# Designing a minibinder against the thioesterase YbgC

The target was the acyl-CoA thioester hydrolase YbgC from Planctomycetota, or possibly one domain of it. Its binding site combined a strand and adjoining loop near the N-terminus, a central helix, and the C-terminal helix and tail.

Target sequence: MDTPKIPDFPHFVHETITRWSDEDRQGVLNNAVYMTLFEEARLGFSRMTEALEGGNFPFLLAQTNVRFVRPGRGGHSVRVEVSTTEVGRSSFRQAYRVRAENGDVWAEAEAALVCYDPATMETRPIPGDLREALEALMGD

Starting binder, 89 residues: SEEERERLIEVFRRALKIVKISMKDPNPANLRNALEQIKEILEKNGLPVEEIEKMLEEVDSGEIDKEKVLEIYEELKEYLSEELEEVEQ

Here is the predicted structure of the unmutated complex.
Amino acid sequence: MDTPKIPDFPHFVHETITRWSDEDRQGVLNNAVYMTLFEEARLGFSRMTEALEGGNFPFLLAQTNVRFVRPGRGGHSVRVEVSTTEVGRSSFRQAYRVRAENGDVWAEAEAALVCYDPATMETRPIPGDLREALEALMGD
Amino acid sequence: SEEERERLIEVFRRALKIVKISMKDPNPANLRNALEQIKEILEKNGLPVEEIEKMLEEVDSGEIDKEKVLEIYEELKEYLSEELEEVEQ
Repeated sequence: MDTPKIPDFPHFVHETITRWSDEDRQGVLNNAVYMTLFEEARLGFSRMTEALEGGNFPFLLAQTNVRFVRPGRGGHSVRVEVSTTEVGRSSFRQAYRVRAENGDVWAEAEAALVCYDPATMETRPIPGDLREALEALMGD
Repeated sequence: SEEERERLIEVFRRALKIVKISMKDPNPANLRNALEQIKEILEKNGLPVEEIEKMLEEVDSGEIDKEKVLEIYEELKEYLSEELEEVEQ
């Protein structure tokens, strides 16, 4: 499992608020909520990079690894930082960091996503315009 | 030198691409993040960042409406385009 490669300034930041009800029985942010936070951040990133097709996200999450650095809290403002770290032919990898308003990092993660054609359910190459956007952000 | 010129062209072209990507969903958070990314790119290439810092100050001065967001994006794009033209000549 590789350590996430997060640049000093992420490619995209999703700002949101954790909900009071997102806390588990121990009074800390439910670990499962991070998956929702990452998904919403990917949606925002996809909107900015015009990756949506007919309003739909044409990628499947193939793998996610999450490191829980500090317990999170409900009812707090957070920043979900998103960076693209690798771009393959049909897939790309992203790193995430959930950062509280005070600068504390609650979680770091990485994900692998695979582009697919929803009509055939087969993988397909990343669209050229999207690839160019991802590469410009990465500096490759 | 010719190599330095070509390197700088790519720096400014990349910065312009970042602005254009960010402008697809214009809002204060995306604008700020684009400005910070471009500042870092310029700093790492030994280029002045004063104009970017001025734009960051505008963004950080308080709540800015969408009209102001778009205005700053246009200022940023114009600035980077002018710098690119200077390097190309």

On the binder's first helix, R14, K17 and I21 met the target's C-terminal region, while I21, K24 and the following loop residue D25 reached target M48 or E50. On its second helix, N33, E36 and E40 faced target D8 to H11.

All structures and binding outcomes here came from computation, and none from experiment. Each round edited the parent, meaning the best binder so far.

## Round 1

Three edits, R to K at position 14, A to I at position 29 and N to F at position 33, were predicted to diminish binding sharply. In the parent, R14 hydrogen-bonded to the backbone of target A136 and L137, N33 did so to target P10 and H11, and A29 grazed target E15. The variant could not be placed reliably, and no edit could be singled out.

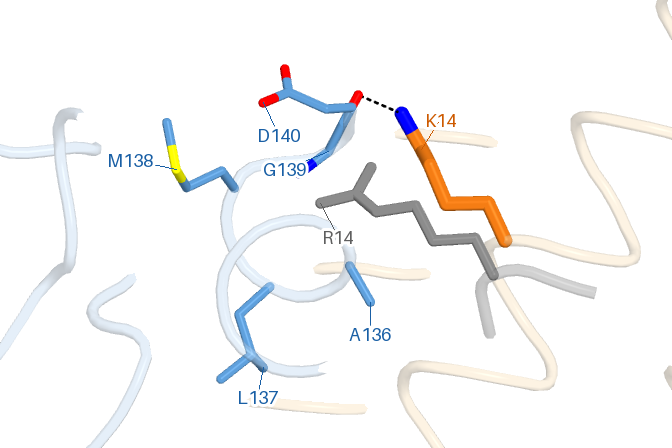
R to K at position 14 near target A136, L137 and G139, with the old side chain gray, the new one orange and target residues blue. Throughout, dashed lines are the polar contacts of just the one model drawn; some don't hold up in repeat predictions, and the text doesn't count them.

## Round 2

With I to K at position 18 and E to Q at position 40, the design scored far below the parent. I18 had lightly touched target A136 and L137, and E40 had lain against target D8 and F9. No dependable complex emerged. Any relief of repulsion from D8 may have been outweighed by putting lysine beside nonpolar residues.

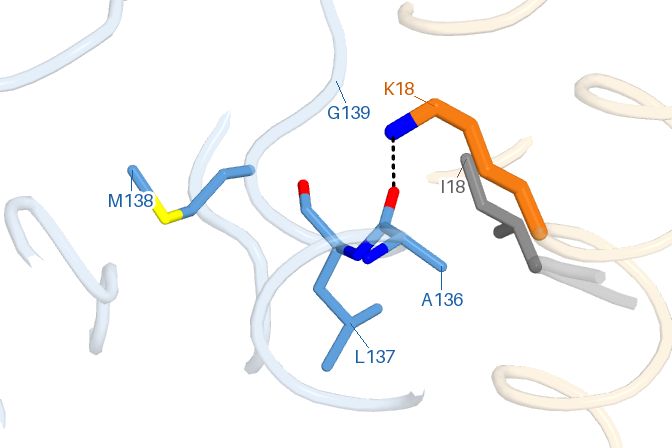
I to K at position 18, with target A136 to G139.

## Round 3

A single edit, Q to I at position 37, was predicted to diminish binding greatly. Q37 had only brushed target F9, P10, H11 and L137, yet the variant had no trustworthy placement. Such faint contacts did not explain the result.

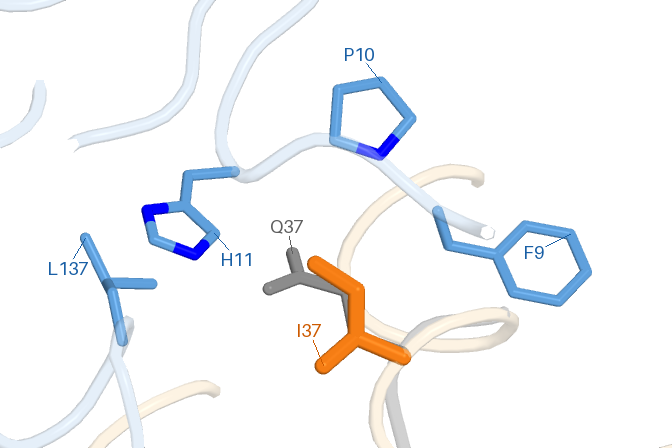
Q to I at position 37, overlaid on the parent's pose beside target F9, P10, H11 and L137.

## Round 4

The combination of R to P at position 14, I to E at position 21 and N to D at position 33 scored far below the parent. Its binding mode was unresolved. Proline cannot supply arginine's hydrogen bonds and disrupts helices, glutamate put charge where I21 had met target M48 and A133, and aspartate lacks asparagine's side-chain donor. Any of these could have contributed.

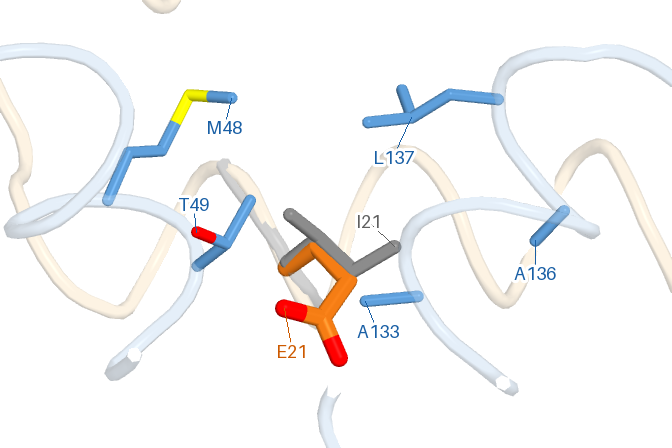
I to E at position 21, overlaid on the parent's pose near target M48, A133 and L137.

## Round 5

Changing E to F at position 40 was predicted to diminish binding severely. The edit removed a negative charge near target D8 and offered a ring to target F9, but no reliable complex formed in the model. The old contacts gave no clear reason.

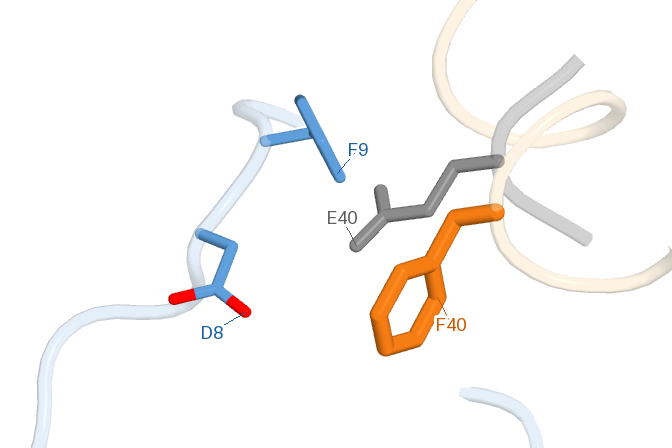
E to F at position 40, with target D8 and F9.

## Round 6

D to E at position 25, N to D at position 33 and E to D at position 40 together scored far below the parent. The acids at 25 and 40, which had touched target M48 and F9, changed only in length. D33 added charge beside the target backbone, a possible liability, but the uncertain placement left the cause open.

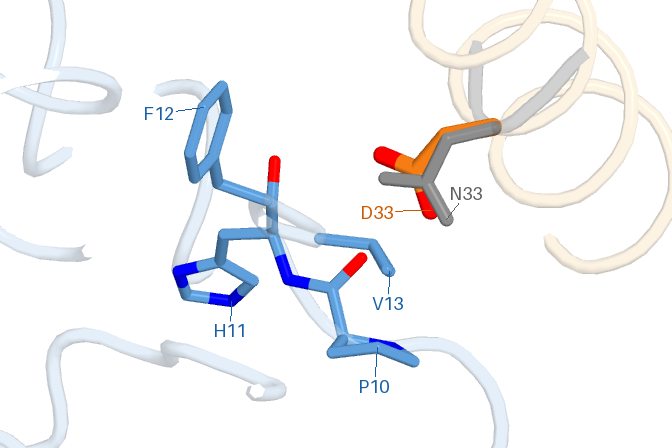
N to D at position 33, overlaid on the parent's pose beside target P10 to V13.

## Round 7

The edit N to V at position 33 was predicted to boost binding. Asparagine's hydrogen bonds to the backbone of target P10 and H11 gave way to nonpolar contact with target V13. A compact hydrophobic group apparently suited this surface, perhaps because burying it costs less than stripping water from an amide. This variant became the parent.

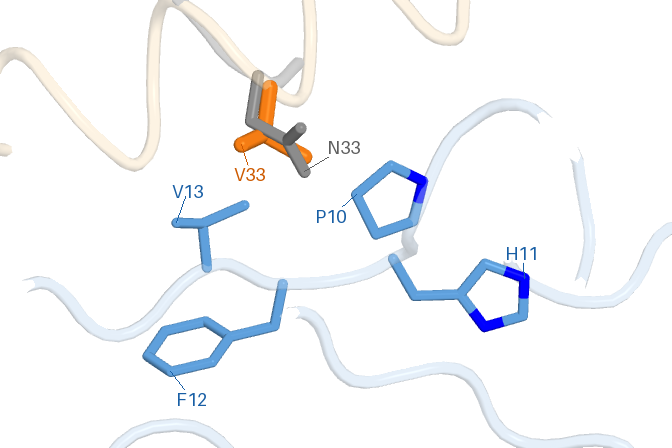
N to V at position 33, with target P10 to V13.

## Round 8

A variant carrying K to R at position 17, I to V at position 18 and I to M at position 21 scored far below the parent. R17 still touched target A136, V18 made only faint contacts, and M21 added target F45 and L137 to its neighbours M48 and A133. However, the binder shifted: R14 lost its hydrogen bond to target A136 and its contact with G139, and K24 no longer rested against target E50. Methionine's wider reach may have come at the expense of the overall fit.

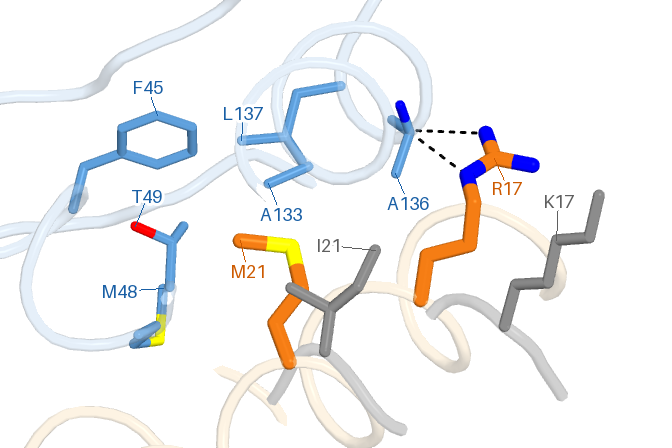
I to M at position 21 and K to R at position 17, near target F45, M48, A133 and A136.

## Round 9

Pairing S to F at position 22 with E to A at position 57 gave a design that scored above the parent. Serine had scarcely reached target M48, whereas phenylalanine lay against both M48 and L137. Binder I18 also settled against target A136 and L137, and binder A29 against target E15. The ring plausibly filled a hydrophobic gap. Position 57 made no persistent target contact before or after, but its contribution was not tested separately. Both edits were carried forward.

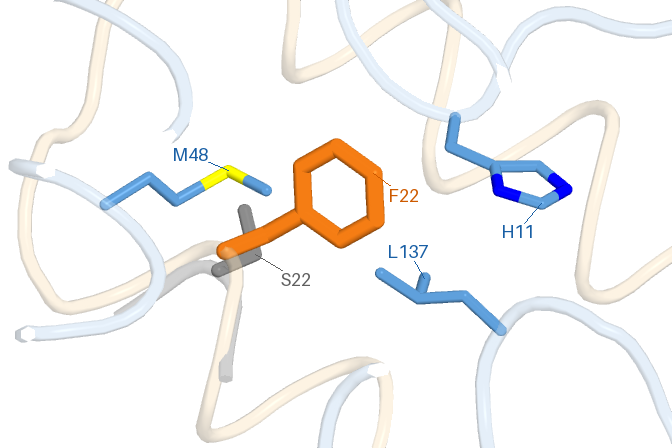
S to F at position 22, with target H11, M48 and L137.

## Round 10

R to K at position 14, V to A at position 33 and Q to R at position 37 were together predicted to diminish binding strongly. K14 touched target G139 but lacked arginine's backbone hydrogen bonds, and A33 retained little of valine's contact with target P10, H11 and V13. Position 37 traded a hydrogen bond to the backbone of target P10 for bonds to L137 and M138. These and other gains, including a salt bridge from binder K17 to target E132, apparently failed to compensate.

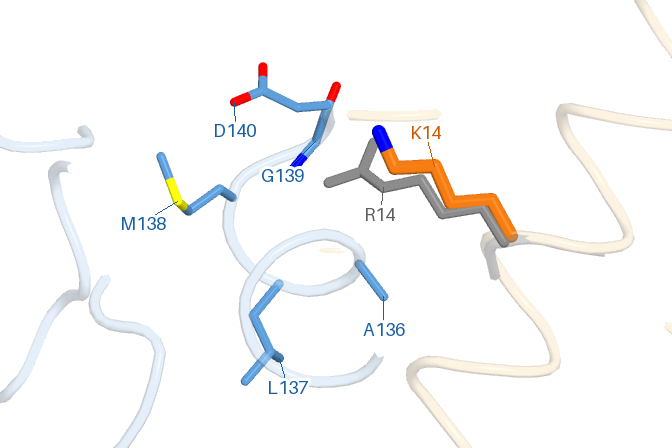
R to K at position 14, with target A136 to D140.

## Round 11

The edits D to E at position 25, A to V at position 29 and N to H at position 30 scored far below the parent. Position 25 moved from target M48 to R47, and V29 added contact with target V13. H30 kept asparagine's hydrogen bond to the V13 backbone but lost its close fit against that residue. Binder V33 lost target H11 and V13, and binder I18 lost target L137, suggesting that the larger side chains displaced useful contacts.

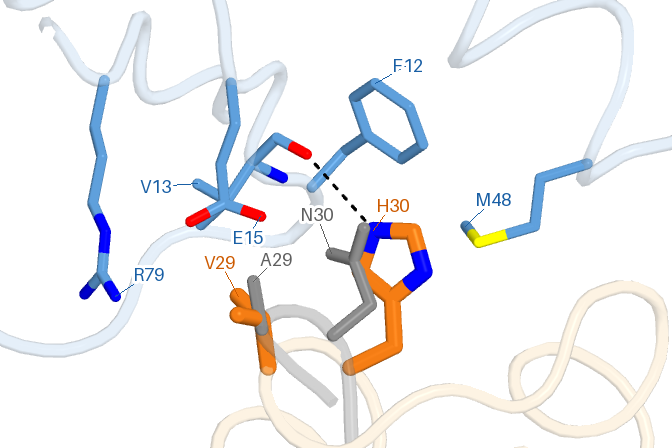
N to H at position 30 and A to V at position 29, near target F12, V13 and E15.

## Round 12

Lengthening V to I at position 33 was predicted to diminish binding. Isoleucine kept target P10 and V13 but lost H11. Since both side chains are nonpolar and beta-branched, the difference probably reflected fit, with little room for an extra carbon.

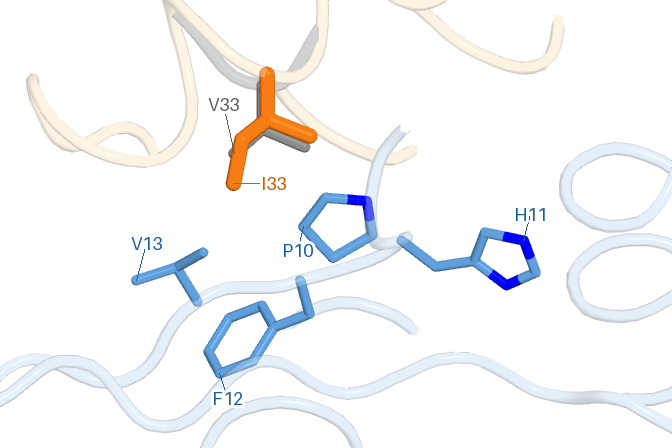
V to I at position 33, with target P10 to V13.

## Round 13

With F to M at position 22, N to D at position 30 and E to S at position 40, the design scored far below the parent. It had no credible docked arrangement. The edits removed the ring beside target M48 and L137, the amide bonded to the target V13 backbone, and the long side chain against target F9. Their effects could not be separated.

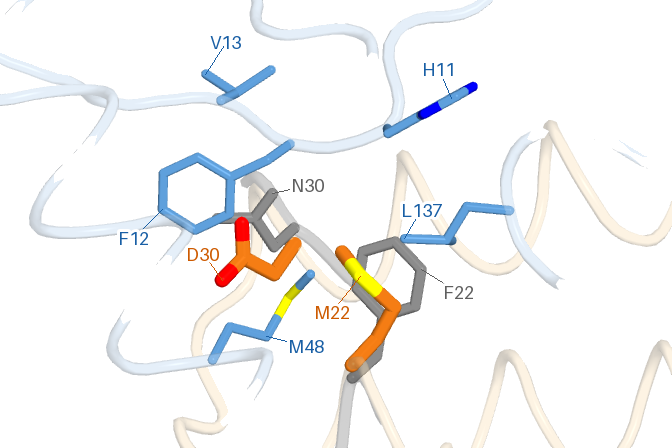
F to M at position 22 and N to D at position 30, overlaid on the parent's pose near target F12, V13, M48 and L137.

## Round 14

On its own, I to K at position 18 was predicted to diminish binding substantially. Lysine replaced nonpolar contact with target A136 and L137 with a hydrogen bond to the A136 backbone. Binder R14 lost its hydrogen bonds to both residues, although binder I21 and A29 gained contacts. Lysine seemed both to disrupt the hydrophobic patch and to compete with R14.

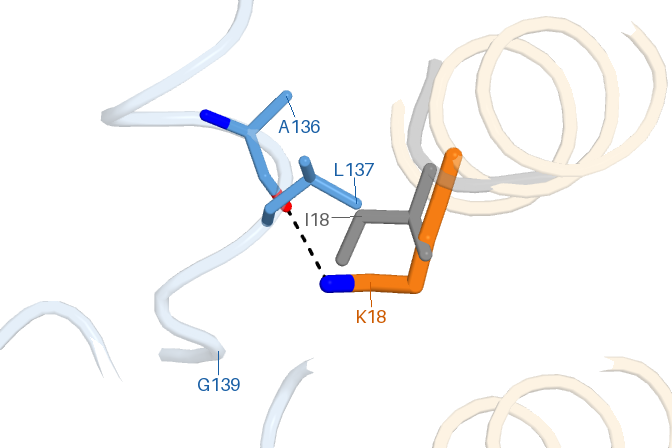
I to K at position 18, with target A136, L137 and G139.

## Round 15

R to V at position 14 combined with F to E at position 22 scored far below the parent. The model could not settle on a complex. Valine's side chain cannot hydrogen-bond to the backbone of target A136 and L137, and glutamate is a poor partner for target M48 and L137, so either edit could have been responsible.

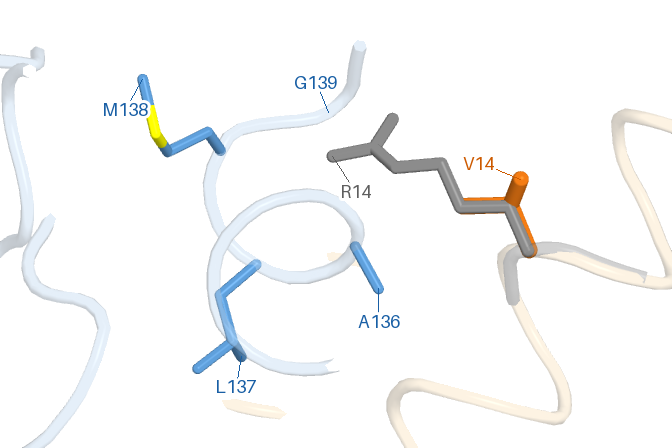
R to V at position 14, with target A136 to G139.

## Round 16

Substituting E to I at position 40 left predicted binding essentially unchanged. Isoleucine touched target F9 as glutamate had, and binder V33 also reached F9. The acid thus appeared dispensable here, but the edit offered no clear advantage and was not kept.

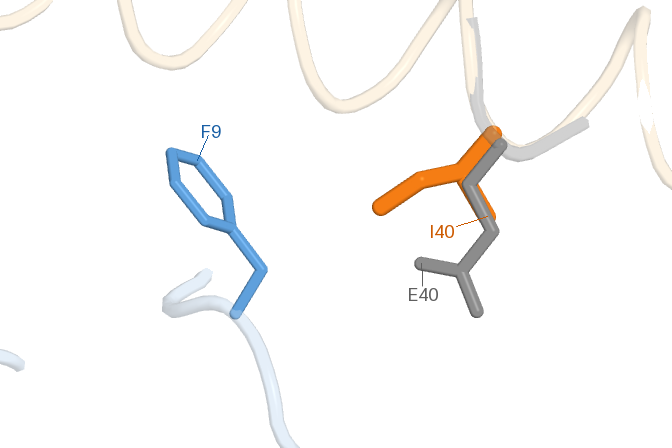
E to I at position 40, with target F9.

## Round 17

D to A at position 25, Q to I at position 37 and E to R at position 40 were jointly predicted to boost binding. A25 and R40 kept their contacts with target M48 and F9, respectively, while I37 gave up the hydrogen bond to target P10 and touched the surface only lightly. Binder F22 gained target H11, and binder K24 leaned onto target M48. Binder R14 lost its bond to target L137, and binder E36 left target F9.

Replacing two acids may have suited the acidic target, but no edit was isolated. All three were kept, including the position 37 edit that had scored far below the starting design in round 3. Its effect may depend on the surrounding sequence.

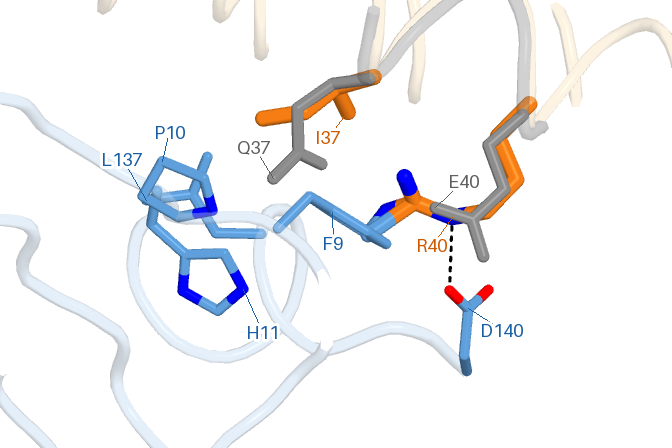
Q to I at position 37 and E to R at position 40, near target F9, P10, H11 and L137.

## What the predictions favor

The round 17 design was the best overall, scoring far above the start with a confidently modelled interface. It carried F22, A25, V33, I37, R40 and A57.

Final sequence: SEEERERLIEVFRRALKIVKIFMKAPNPANLRVALEIIKRILEKNGLPVEEIEKMLAEVDSGEIDKEKVLEIYEELKEYLSEELEEVEQ

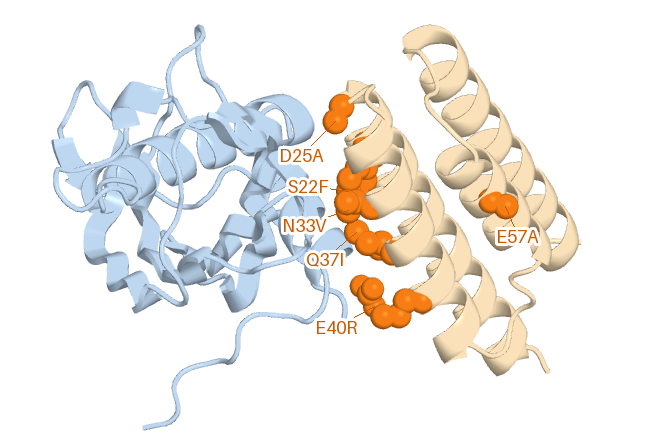
The final complex, with the target pale blue, the binder pale orange and side chains that differ from the start as orange spheres.

The predictions favored a hydrophobic centre, with binder I18, I21 and F22 covering target M48, A133, A136 and L137. Around it, binder R14 donated a hydrogen bond to the target A136 backbone, while binder K17 and K24 formed salt bridges with target E132 and E50. Every variant replacing R14 scored far below its parent, although each carried other edits.

Along the target strand, the models favored compact side chains: valine at binder position 33, ahead of asparagine or isoleucine, with A29 beside target E15 and N30 bonded to the target V13 backbone. Preferences at binder positions 25, 37 and 40 were less certain, with alanine, isoleucine and arginine supported only as a set.

The predictions argued against charge in the hydrophobic centre, most directly lysine at binder position 18, against extra bulk along the strand, and against phenylalanine at position 40, at least in the starting design. New contacts were generally a poor trade when they displaced those of binder R14, I18 or V33.